Student: The target is a response regulatory domain-containing protein, with this sequence: MKKIDCIYIVDDDPITVFGIKKMLKSIVICKDINTFKNGKLALDDLKKRIDKGSILPEVIFLDINMPIMDGWEFLEEFVSLKLEEKIIINVITSSIDPLDYQKWNSYRLKCLHYISYKNKPLYKIDGTDLERINLAS

The starting design is a 65-residue minibinder: QSPLKKIFEIYLSEFLKLQEKKDEIKKKGDKNDEELKEIDKKIDRYYEIALSLRYAVQREERENQ

Predicted structure:
Amino acid sequence: MKKIDCIYIVDDDPITVFGIKKMLKSIVICKDINTFKNGKLALDDLKKRIDKGSILPEVIFLDINMPIMDGWEFLEEFVSLKLEEKIIINVITSSIDPLDYQKWNSYRLKCLHYISYKNKPLYKIDGTDLERINLAS
Amino acid sequence: QSPLKKIFEIYLSEFLKLQEKKDEIKKKGDKNDEELKEIDKKIDRYYEIALSLRYAVQREERENQ
């Protein structure tokens, strides 16, 4: 099994959070899975890790529709942090709005991070969600 | 509120209670307890039901908009 030091789950839905943890249990060894109910809490924790030189998340599962700071607002702030390491961001949404797909594509093209787009309900996570994938192909 | 959504909220509530109960059992310090195995089975069952109901409720709400 692949070992990952830190994973963020940013979602206010306990069913989705449990589902993501359940799927990860079978494919990854990670002792530091951190969950946040909104983008603000996740962003604050990330900034604290940056300030302290602590281990950053390698993989983020990011819901879009959240209170206080939604997933698009989180992505905007995240890109502005100018992180040196590439982070995998799996955007997870129940939206069927083509504008949300276009927003995802714009962020994917303008930053160095690997950003995927997944619809809820999330039935499967595999190694390609935890490693770099070539979305341009 | 639709009857389907009320049923969903019942299963969600039970799912959350089971997770709390599991946390209480783990605080007793016996990680290989058959009690943990039994509660994990219940949690998984309620998760699957709640997930299915969540999807059905979301579809119903879109169709009634």

Which site does it cover?

Tutor: Two binder helices meet a hydrophobic patch of target P14, I15, F18 and G19, flanked by the target's charged D13 and K22 and its loop residue P121. All structures and outcomes here are computed, not measured.

Student: Does L12→I + Q19→W + D44→V + Y47→T in the binder diminish binding?

Tutor: Yes, predicted binding falls sharply, and the start remains the incumbent, our best design so far. Binder Y47 covers target I15, F18 and G19, while D44 pairs with target K22. Losing that ring and charge plausibly hurts, but the variant has no reliable pose to inspect.

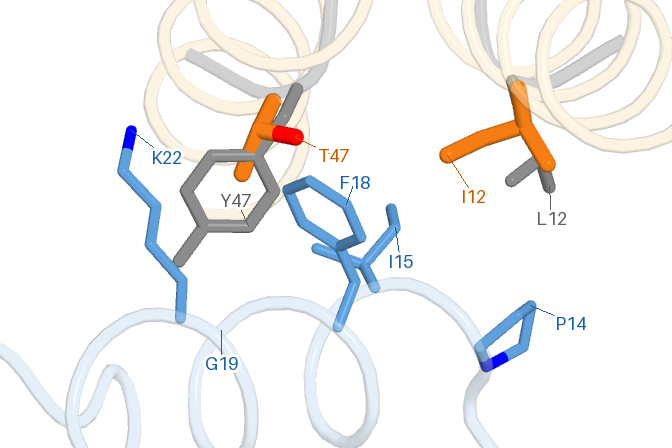
Y47→T and L12→I are overlaid on the earlier pose near target I15, F18 and G19, with old side chains gray, new ones orange and target residues blue. Only one of the repeated predictions is pictured each time, with dashes for its possible hydrogen bonds; the description keeps to bonds found in a majority of the models.

Student: Should I prioritize L12→F + E20→A?

Tutor: Yes, predicted binding rises, making this the incumbent. On the first helix, L12 touches target I15, whereas the broader F12 also reaches target P14. Position 20 has no steady contact either way, so the ring is the likelier contributor.

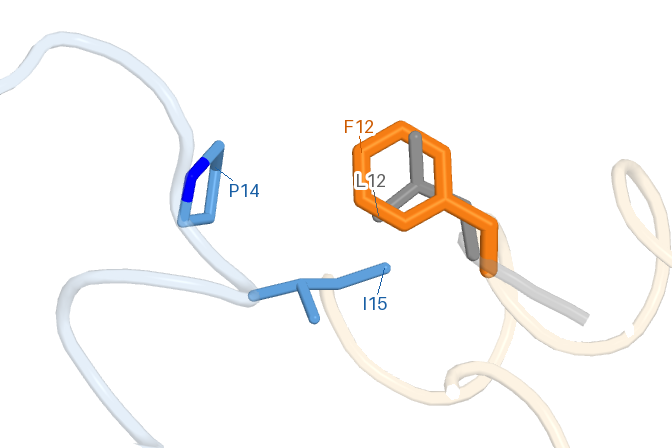
L12→F is shown beside target P14 and I15.

Student: Should F12→P + F15→Y + L16→A + Y55→M bind worse than the incumbent?

Tutor: Yes, far worse in the prediction, with no dependable placement. Binder F12, F15 and L16 all meet target P14. Proline may disrupt their helix and alanine offers less surface, though the four mutations cannot be separated.

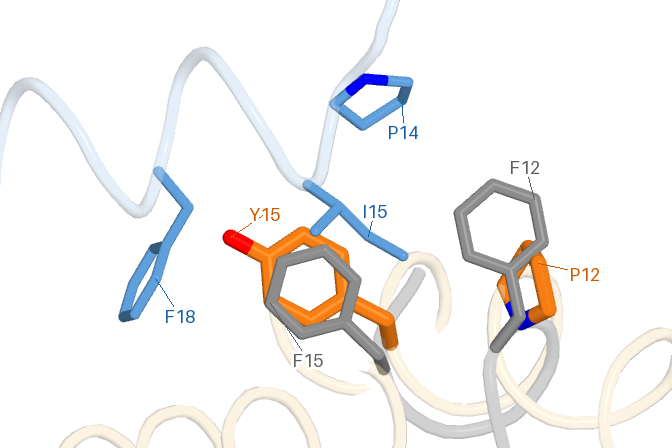
F15→Y and F12→P are overlaid on the earlier pose near target P14, I15 and F18.

Student: Does F12→K + F15→L + I43→V + R54→K leave affinity intact?

Tutor: No, predicted affinity drops steeply, and the pose is uncertain. Two rings leave the hydrophobic patch, one replaced by a charge. Lysine may also fail to reproduce R54's salt bridge to target D13.

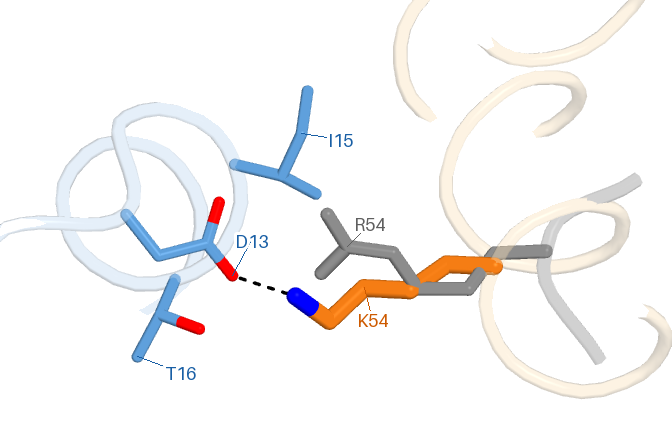
R54→K is shown with target D13, I15 and T16.

Student: If the incumbent acquires I43→V + E48→D + L51→M + Y55→G, which way does binding move?

Tutor: Far downward, the prediction says. The contacts hardly explain it: V43 still meets target F18, D48 pairs with target K22, and M51 reaches target P121 and Y123. G55 gives up most of the tyrosine's contact with target P121, and its flexibility may destabilize the second helix.

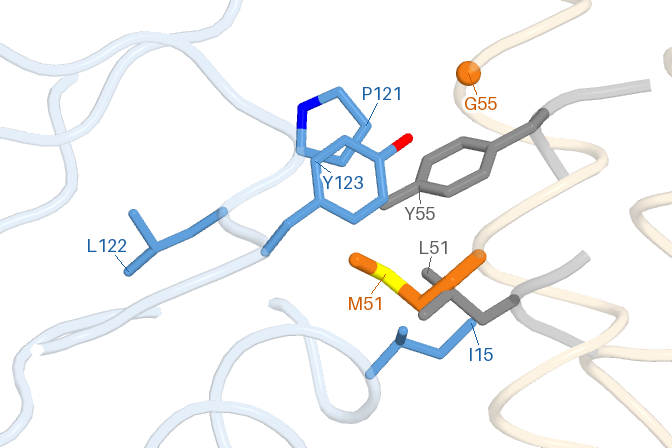
L51→M and Y55→G appear with target I15, P121 and Y123.

Student: Is binding diminished by D44→E + L51→S?

Tutor: Yes, modelled binding weakens, for no obvious reason in the contacts. E44 keeps the salt bridge to target K22, and position 51 only grazes target I15 either way. Serine may support the helix less well than leucine.

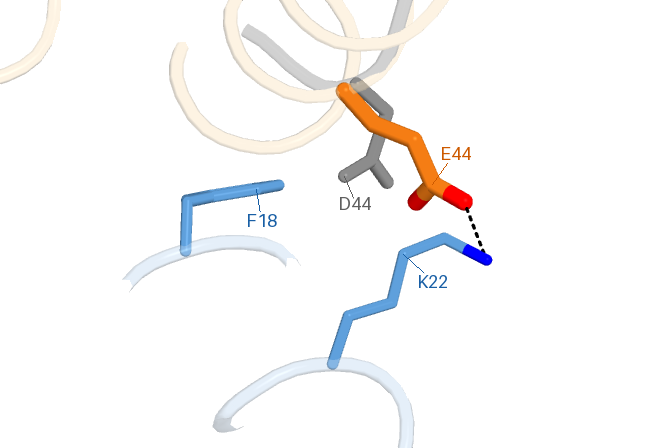
D44→E appears beside target F18 and K22.

Student: Does F12→Y + R54→Y deserve priority?

Tutor: No, predicted binding falls, and the binder sits differently. Position 12 moves from target P14 and I15 to F18. Y54 lies against target I15, F18, G19 and K22, but that packing apparently cannot replace the original arrangement, including the salt bridge to target D13.

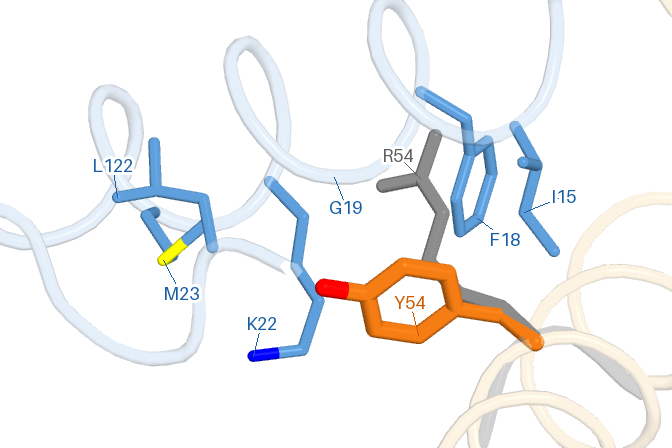
R54→Y is shown near target I15, F18, G19 and K22, with the old binder overlaid on the new pose.

Student: Would you expect F12→L + Q19→Y + R54→N + Y55→K to bind worse than the incumbent?

Tutor: Yes, it is predicted to be much worse, without a trustworthy pose. It removes the rings resting on target P14 and P121 and the charge paired with target D13, any of which could matter.

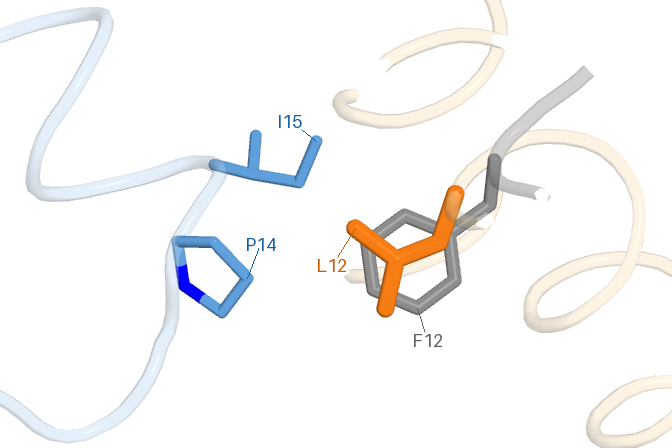
F12→L appears with target P14 and I15.

Student: Is affinity unchanged by Q19→L + I43→L + A50→V + Q58→W?

Tutor: No, predicted affinity increases, and all four mutations carry forward. L19 rests against target F18 and V50 against target I15, where their predecessors only brush the surface. L43 keeps contact with target F18, W58 has no steady partner in this round, and binder F15 loses target P14. Fuller hydrophobic coverage plausibly outweighs that loss.

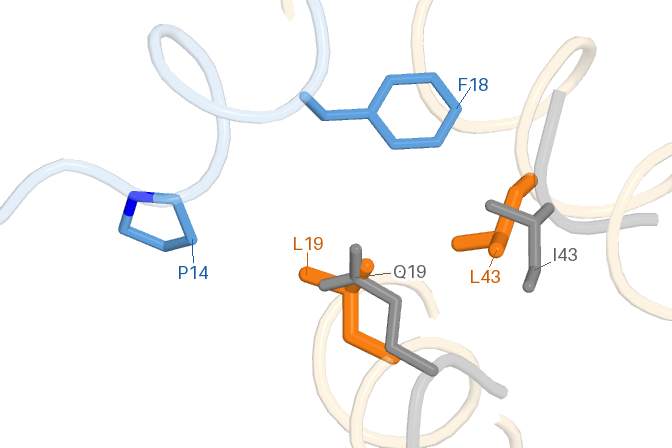
Q19→L and I43→L appear beside target P14 and F18.

Student: Where would F15→W + V50→Y take binding?

Tutor: Steeply downward in the prediction, leaving no credible pose. Binder F15 and V50 already fit against target I15, so larger replacements may crowd the interface.

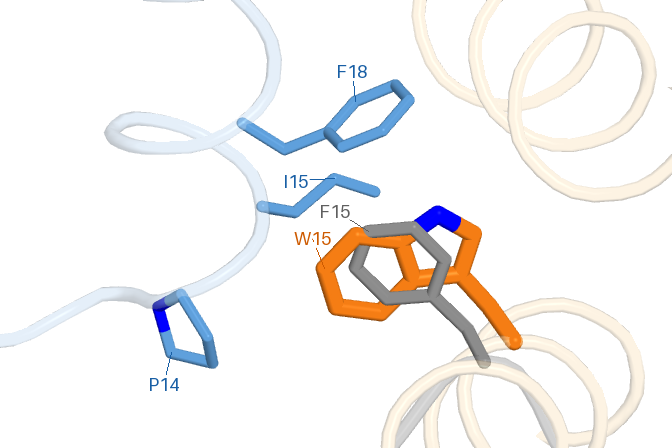
F15→W is shown with target P14, I15 and F18.

Student: Does L16→Y + V50→P weaken binding?

Tutor: Yes, computed binding is far weaker, and the placement is unresolved. Proline lacks the backbone hydrogen a helix needs and may distort this one beside target I15. Tyrosine may also fit target P14 less well than L16 does.

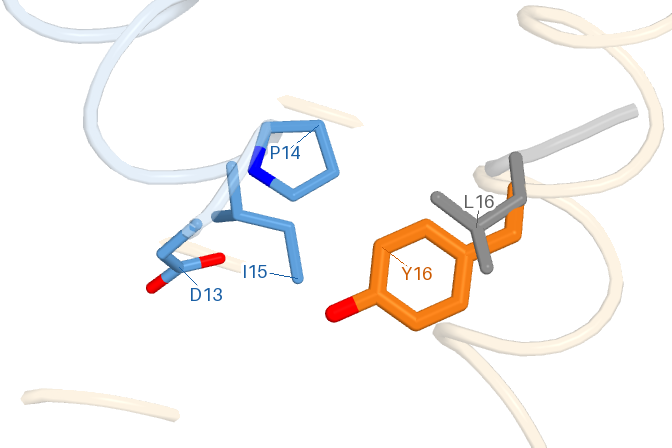
L16→Y appears near target D13, P14 and I15.

Student: When choosing binders to make, should I favor K28→S + Y55→A?

Tutor: Yes, expected binding improves, giving a new incumbent. Position 28 has no steady contact before or after. Unlike Y55, A55 only skims target P121, but binder L51 now packs there, and R54 gains a hydrogen bond to target T16. Removing bulk while keeping a helix-friendly residue may let the neighbors settle closer.

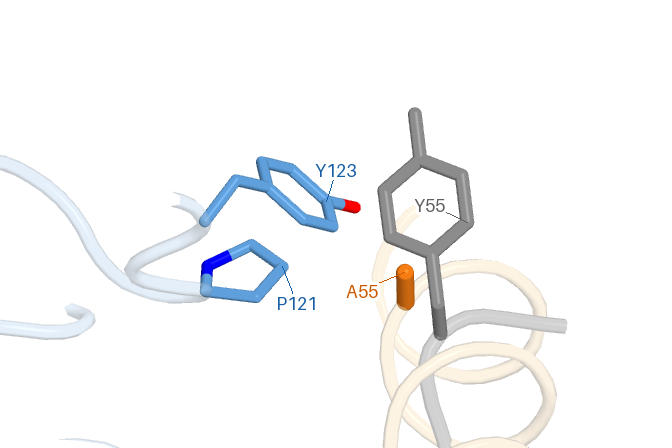
Y55→A is shown beside target P121 and Y123.

Student: Should I10→A + K42→E + L43→I + R54→Q bind less well than that?

Tutor: Yes, it is predicted to bind worse. Q54 hydrogen-bonds to target D13 but loses the salt bridge and the bond to target T16. That seems the likeliest cause, since positions 10 and 42 lack steady contacts and I43 still meets target F18. New packing by binder L51 and A55 does not appear to compensate.

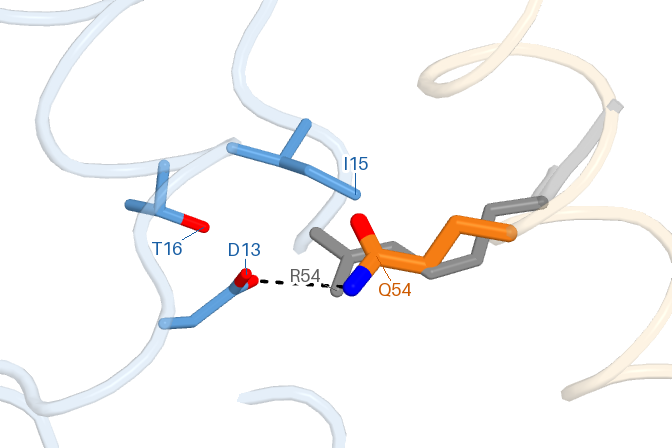
R54→Q appears with target D13, I15 and T16.

Student: Does L43→W + D44→M preserve affinity?

Tutor: No, predicted affinity plunges, and no convincing pose emerges. Tryptophan may be too large for L43's place against target F18, and methionine cannot form D44's salt bridge to target K22.

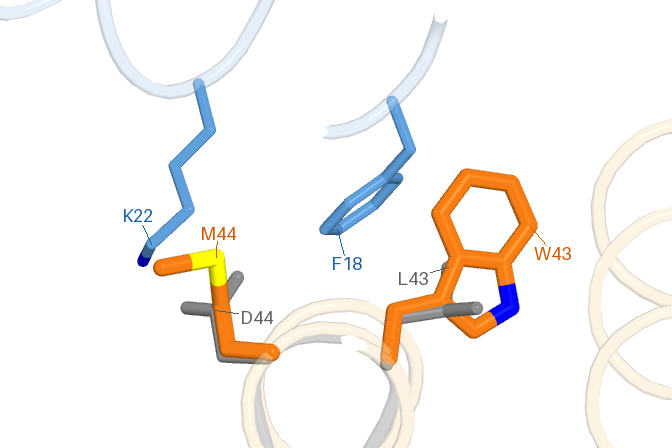
L43→W and D44→M are overlaid on the earlier pose beside target F18 and K22.

Student: Suppose the incumbent takes Y47→F + V50→A. Which way does binding go?

Tutor: Downward, according to the prediction. F47 keeps the tyrosine's partners, while A50 scarcely reaches target I15. That points to valine's lost packing, although the missing hydroxyl could also matter.

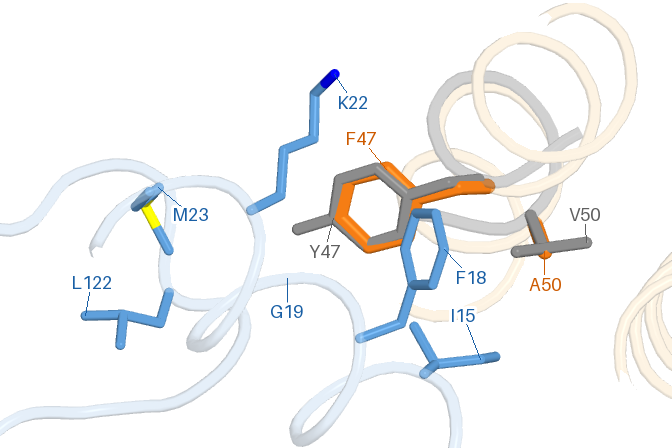
Y47→F and V50→A appear with target I15, F18, G19 and K22.

Student: Is binding reduced with L19→M + D44→E + R54→N + R62→N?

Tutor: Yes, modelled binding is greatly reduced. N54 loses the bonds to target D13 and T16. N62 loses R62's hydrogen bond to the target S94 backbone and its packing against target I96. Binder W58, which meets target S94 and K120 in the incumbent, lets go of both. Salt bridges from E44 and E48 to target K22 seemingly cannot offset this.

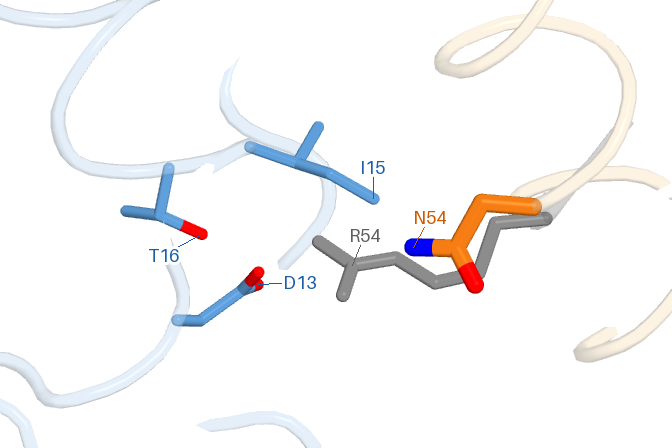
R54→N is shown near target D13, I15 and T16.

Student: Which design is best overall?

Tutor: The one carrying L12→F + Q19→L + E20→A + K28→S + I43→L + A50→V + Y55→A + Q58→W. It has a confidently modelled interface and is predicted to bind far better than the start: QSPLKKIFEIYFSEFLKLLAKKDEIKKSGDKNDEELKEIDKKLDRYYEIVLSLRAAVWREERENQ

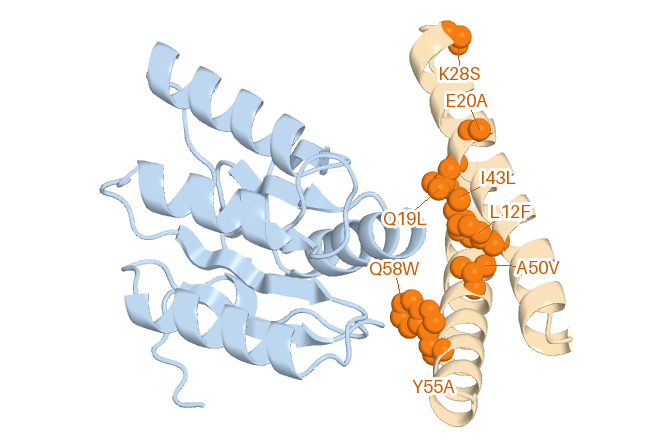
The final complex shows the target in pale blue and the binder in pale orange, with side chains that differ from the start as orange spheres.

Student: What does this target want from a binder?

Tutor: The predictions favor close hydrophobic coverage of target P14, I15 and F18, using aromatic binder residues F8, F12, F15 and Y47 and aliphatic L16, L43 and V50. Around that core they favor complementary charges: binder D44 facing target K22, and R54 facing target D13. Along the target's loops, they favor binder L51 against target P121 and Y123, a small alanine at 55, W58 against target S94, K120 and P121, and R62 reaching target S94 and I96.

They disfavor proline or glycine within the helices, oversized rings at binder positions 15, 43 and 50, and losing the acid at 44 or the arginine at 54. Because every round combines mutations, each single-position preference remains an inference.